Student: The target is an HK97 gp10 family phage protein: MANFEVSGLDDAIVSFDQLGEDAEKAENKALKAGGEVIKKYQINNVNRSGKAQPHMQDNITVGRPNETDEGKFVNVGPNNKVRHRAIWLEYGTSKMPAYPFIDKSAEQGENEALSAMEKVFLGEIEG

The starting minibinder is: MARRRSSGFVRLMLDLAARALTEVKERVIALGDEDSEEELREAIERAREEMIERMRAWFRELRQ

Modelled complex:
Amino acid sequence: MANFEVSGLDDAIVSFDQLGEDAEKAENKALKAGGEVIKKYQINNVNRSGKAQPHMQDNITVGRPNETDEGKFVNVGPNNKVRHRAIWLEYGTSKMPAYPFIDKSAEQGENEALSAMEKVFLGEIEG
Amino acid sequence: MARRRSSGFVRLMLDLAARALTEVKERVIALGDEDSEEELREAIERAREEMIERMRAWFRELRQ
């Protein structure tokens, strides 16, 4: 029968729950930090397309964190308001050559995004 | 890979460190450890360190 004399185990359980909550918050913050790096590159590259892309940069977003059995993720890219224009720019049309700003942004920003995610996660947990 | 490309966007992935901690907690409790408060605190700190190393390994592999 449990009583106050087993409070050490209860305190341990509370401490585990707090660490788990802190880890979940750190995961979300890390994903958002990495997403902002990728978003920065997408905006920069679309602005350098050589053609005016009105409202495109205002509609490049970092999505909310979502959890799956394999991990958490965010999606970074043009929202539904500009998605068709973004796809046409990315892959081109019969009248326009491809300008793959989304793919190039992923390549350019990969290491910086990973570094930002790692720094934010560890900073939240260790710091 | 922390990221993969999909139709019109980039996906960034991160491991589930928080879920692993819950599993460690459940194993510690299930063992019915009647040990001292000091041993329980050491188990918590070990779990924290393991979480940190798991995430460092995750980032290390993604850079390969």

Tutor: All structures and binding changes here are computed predictions, not measurements.

Student: What does p.Met13Glu do?

Tutor: The binder's strand residue Met13 rests against target Glu70, Gly71 and Phe73. The mutant outperforms the start in silico and becomes the reference. Glu13 only grazes the target, and binder Arg11 loses a hydrogen bond to target Asn75, so the contacts don't explain the gain.

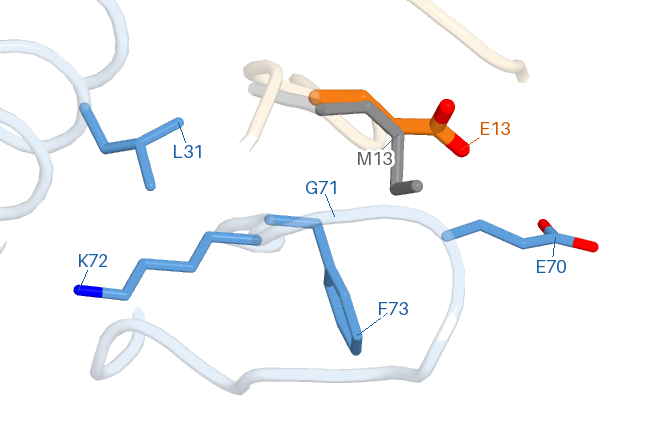
p.Met13Glu near target Glu70, Gly71 and Phe73, with the old side chain gray, the new one orange and target residues blue. Only one of the repeated predictions is pictured each time, with dashes for its possible hydrogen bonds; some don't hold up in repeat predictions, and the text doesn't count them.

Student: And p.Ala18Ile/p.Arg19Lys?

Tutor: In the binder's first helix, Ala18's backbone hydrogen-bonds to target Glu27, and Arg19 bonds to the backbone of target Asp69. Predicted binding is reduced. Ile18 keeps its bond and meets target Gly20 and Glu24, but Lys19 hardly reaches Asp69. Either mutation could be responsible.

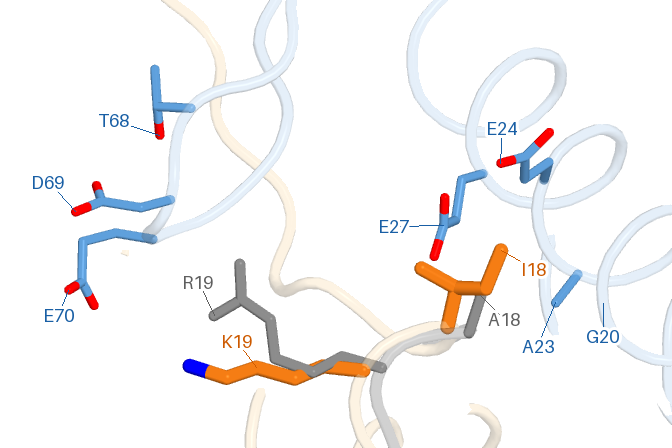
p.Ala18Ile/p.Arg19Lys with target Gly20, Glu24, Glu27 and Asp69.

Student: What about p.Ala18Ile alone?

Tutor: This replaces the same alanine by target Glu27, and scores far below the reference. The backbone bond survives and Ile18 touches target Glu24. Isoleucine branches at its beta carbon, which may suit this helix poorly.

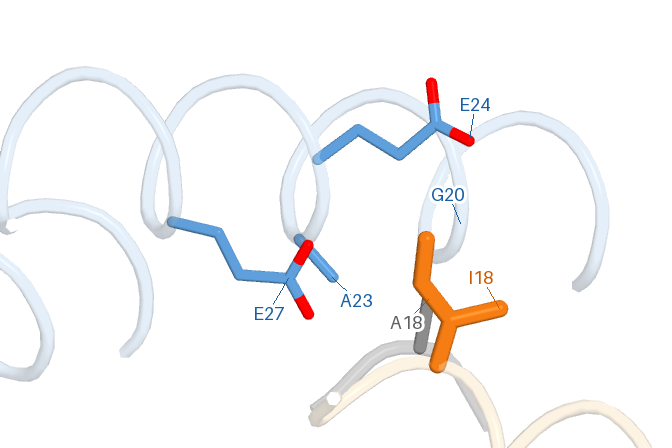
p.Ala18Ile beside target Glu24 and Glu27.

Student: How does p.Gly32Phe fare?

Tutor: Gly32, in a binder loop, just brushes target Leu9. The mutant underperforms in silico. Phe32 settles against Leu9, but binder Arg48 loses its packing with target Ile125. Perhaps the loop needs glycine's flexibility.

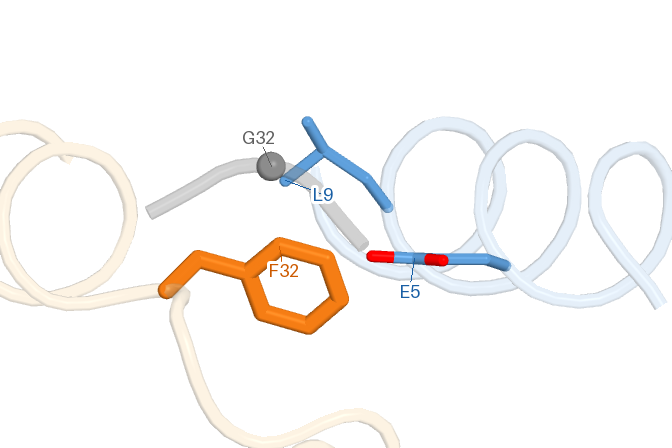
p.Gly32Phe near target Glu5 and Leu9, with the old binder overlaid on the new pose.

Student: And p.Ala18Val?

Tutor: Again the alanine bonded to target Glu27 is replaced, and the mutant is predicted to bind worse. Val18 retains that bond without adding contacts. Valine is also beta-branched, consistent with a cost to the helix.

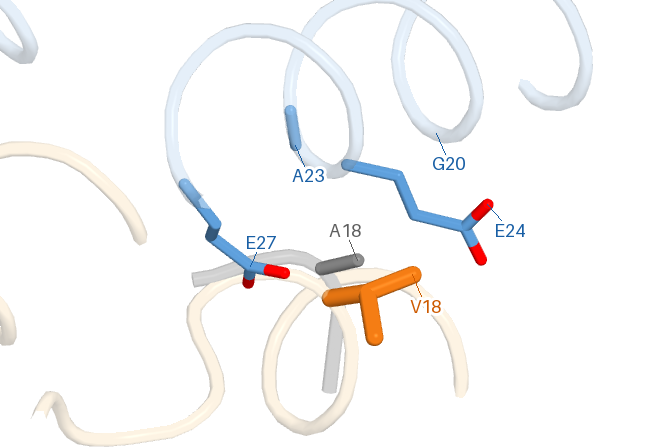
p.Ala18Val with target Gly20, Ala23, Glu24 and Glu27.

Student: What happens with p.Ala18Lys/p.Leu21Val?

Tutor: Ala18 bonds to target Glu27, while Leu21, a helical turn along, lies against target Leu19. Predicted binding is improved, making this the reference. Lys18 hydrogen-bonds to the backbone of target Asp69, and Val21 meets target Gly20. An unbranched, positive side chain plausibly suits this acidic neighborhood, though neither mutation can be credited alone.

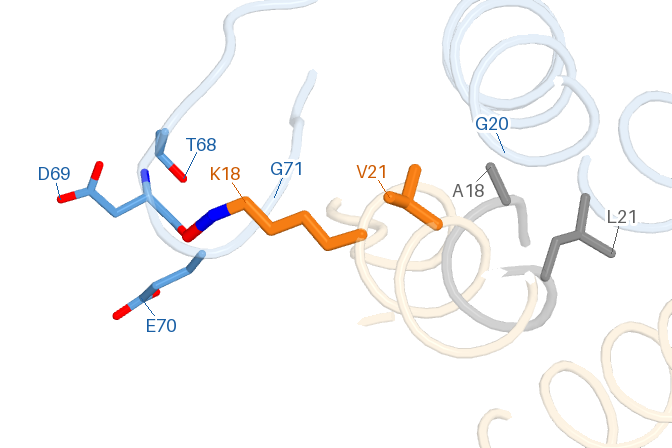
p.Ala18Lys/p.Leu21Val near target Gly20 and Asp69, with the old binder overlaid on the new pose.

Student: What about p.Gly8Ile?

Tutor: The binder's loop residue Gly8 lightly touches target Val76, Gly77, Pro78 and Ile102. The mutation is predicted to diminish binding sharply. Ile8 reaches target Arg83 and Ile87, while binder Met1 and Leu40 lose contacts. Added bulk may disturb how the adjoining strand sits.

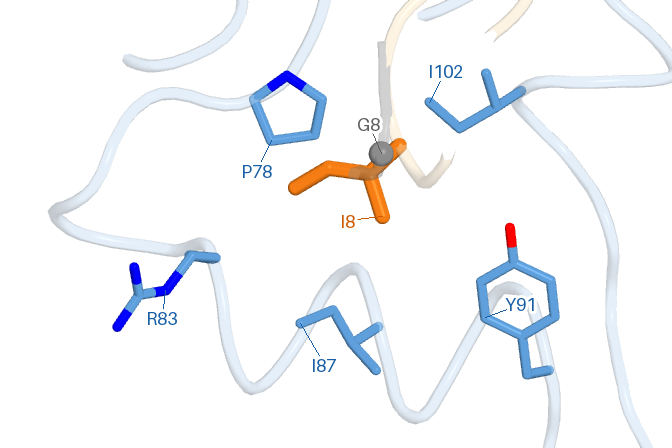
p.Gly8Ile among target Pro78, Arg83, Ile87 and Ile102.

Student: And p.Arg56Ile?

Tutor: Arg56, in the binder's second helix, leans on target Leu122 and forms a salt bridge with Glu126. This mutant scores far below the reference. Ile56 still touches Leu122 but cannot pair with the glutamate, the likely reason for the drop.

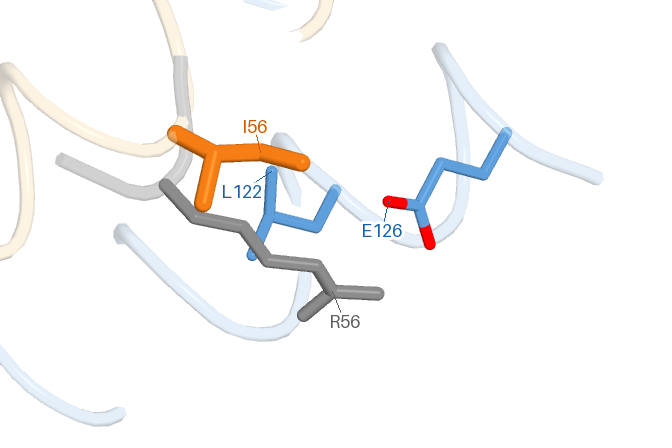
p.Arg56Ile beside target Leu122 and Glu126.

Student: What does p.Glu13Lys/p.Leu14Gln do?

Tutor: Binder Glu13 touches target Phe73, near Glu70. Leu14 contacts target Glu27, Leu31 and Met117 and pairs backbones with Lys72. Predicted binding is greatly reduced. The binder shifts, and both new residues merely skim the target loop around Glu70. Losing a hydrophobic anchor could explain this, but the charge reversal may contribute.

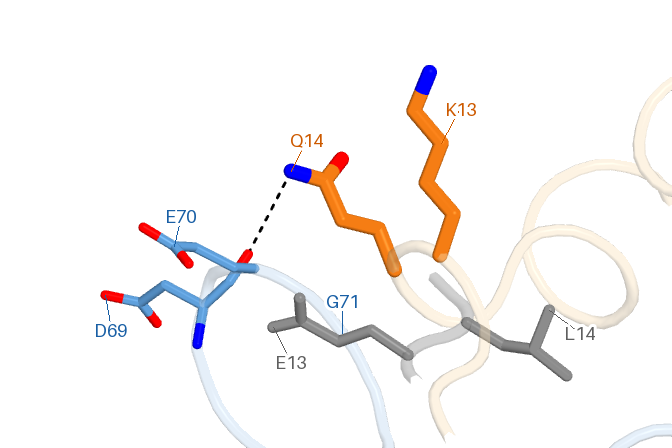
p.Glu13Lys/p.Leu14Gln near target Asp69, Glu70 and Gly71, with the old binder overlaid on the new pose.

Student: How about p.Lys18Glu/p.Val28Leu?

Tutor: Binder Lys18 bonds to target Asp69's backbone, and Val28, in the same helix, touches target Phe16 and Asp17. The pair underperforms badly in silico. Glu18 loses the bond and sits near target Glu67, while Leu28 keeps only Phe16. Repulsion between the glutamates is a plausible cause, though the leucine's effect can't be separated.

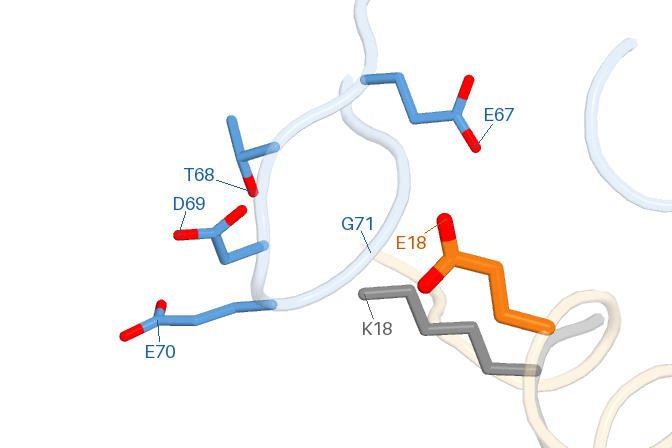
p.Lys18Glu with target Glu67, Asp69 and Glu70.

Student: And p.Glu13Gln?

Tutor: Binder Glu13 lies on target Phe73, close to the like-charged Glu70. The mutant is predicted to bind much worse. Yet Gln13 keeps Phe73 and hydrogen-bonds to Glu70's backbone, and binder Arg11 regains its bond to target Asn75. These contacts leave the preference for glutamate unexplained.

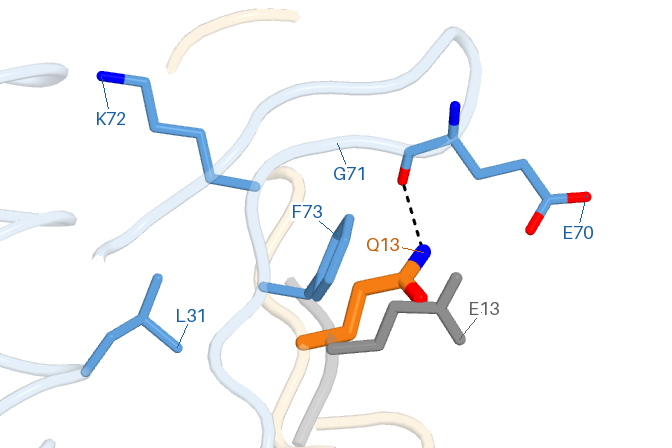
p.Glu13Gln beside target Glu70 and Phe73.

Student: What happens with p.Leu14Trp/p.Arg48Trp?

Tutor: Binder Leu14 nestles among target Glu27, Leu31 and Met117, while Arg48, on the second helix, touches target Phe16. Predicted binding is severely reduced. The binder cannot be placed reliably, so its new contacts are unknown. Either tryptophan may be too bulky.

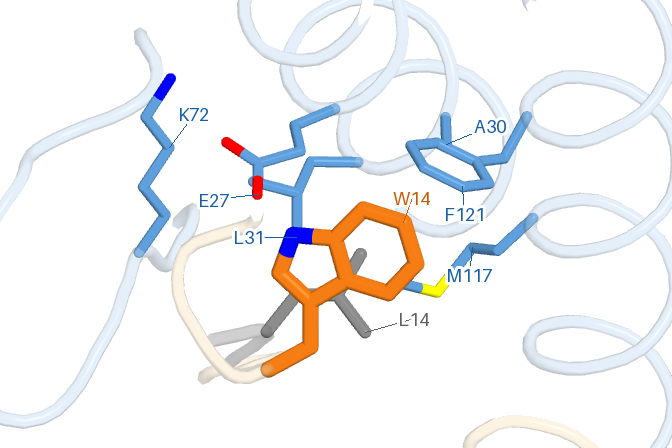
p.Leu14Trp with target Glu27, Leu31 and Met117.

Student: What about p.Phe59Ala?

Tutor: Phe59, on the binder's second helix, spans target Leu114, Met117, Glu118 and Phe121. The mutant scores below the reference. Ala59 reaches only Glu118, and new packing by neighboring binder residues apparently fails to replace the ring.

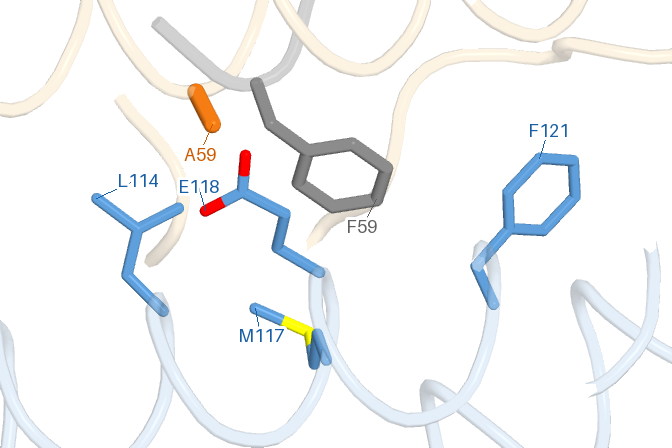
p.Phe59Ala facing target Leu114, Met117, Glu118 and Phe121.

Student: And p.Leu16Phe?

Tutor: The binder's loop residue Leu16 touches target Phe121, and its backbone bonds to target Glu27. Predicted binding is essentially unchanged, so the reference keeps leucine. Phe16 preserves both interactions, suggesting that either hydrophobic side chain serves.

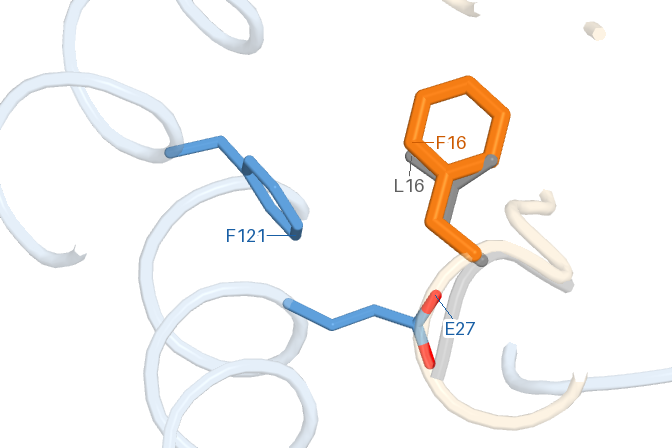
p.Leu16Phe near target Glu27 and Phe121.

Student: How does p.Val10Ala/p.Ala17Leu fare?

Tutor: The binder's strand residue Val10 fits against target Ile38, Ile102 and Ala106 and pairs backbones with Val76. Ala17, in the first helix, touches target Glu24 and bonds to Glu27. The mutations are predicted to diminish binding greatly. Ala10 keeps only the backbone pairing, while Leu17 touches target Glu27 and Phe121 but loses its hydrogen bond. Both losses may matter.

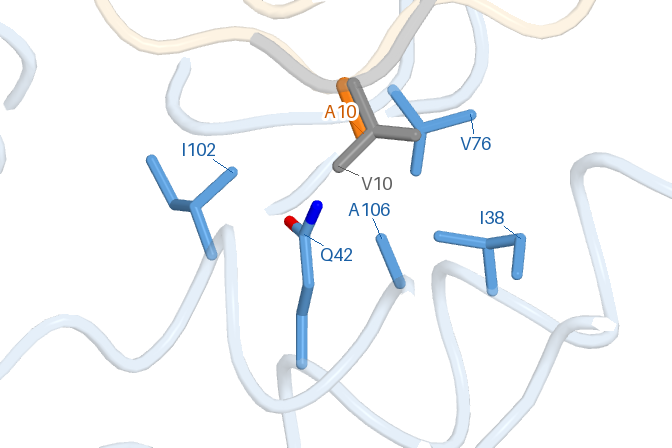
p.Val10Ala among target Ile38, Val76, Ile102 and Ala106.

Student: What does p.Thr22Glu do?

Tutor: Thr22, in the binder's first helix, has no consistent contact with the target. The mutation is predicted to boost binding and joins the reference. Glu22 makes no lasting contact either, so the interface offers no explanation. Glutamate may simply favor the helix more than beta-branched threonine does.

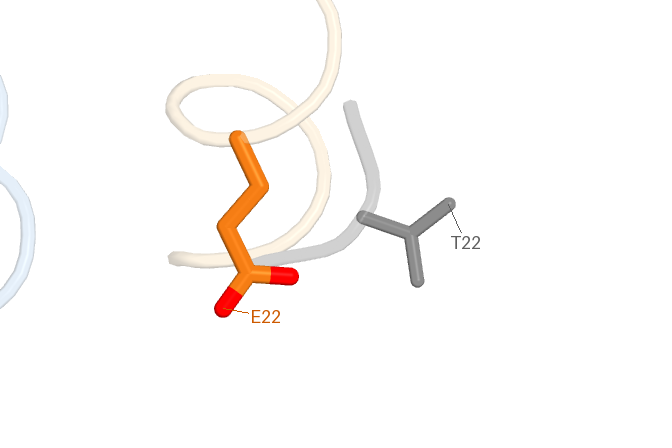
p.Thr22Glu, with the old binder overlaid on the new pose and no target residue close enough to draw.

Student: Which design comes out best overall?

Tutor: The one carrying p.Met13Glu/p.Ala18Lys/p.Leu21Val/p.Thr22Glu, which far outperforms the start in silico: MARRRSSGFVRLELDLAKRAVEEVKERVIALGDEDSEEELREAIERAREEMIERMRAWFRELRQ

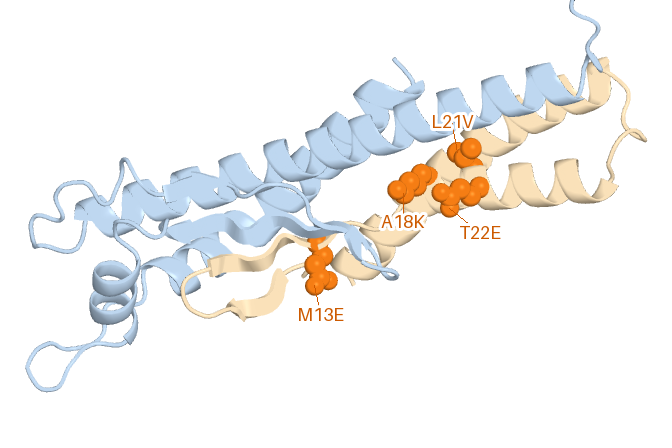
The final complex, with the target pale blue, the binder pale orange and side chains that differ from the start as orange spheres.

Student: So what does this target want from a binder?

Tutor: The predictions favor a binder strand that pairs with target Lys72, Val74 and Val76, with hydrophobic Val10, Leu12 and Leu14 packed beside it. Two binder helices supply more nonpolar surface. Val21, Val24, Val28 and Ile44 gather around target Phe16, while Met51, Met55 and Phe59 cover the target helix from Leu114 to Ile125, where a ring at binder position 59 does better than alanine.

They also favor positive side chains facing the target's acids. In the final model, binder Lys18 pairs with target Glu24 and Glu67, and binder Arg56 with target Glu126. Glutamate is preferred at binder positions 13 and 22, for reasons the contacts don't reveal, and position 16 accepts leucine or phenylalanine.

On the binder, the predictions argue against bulky replacements for Gly8 and Gly32, beta-branching at 18 and removing the charge at 56. Less certainly, since each comes with another mutation, they disfavor alanine at 10, glutamine or tryptophan at 14 and glutamate at 18.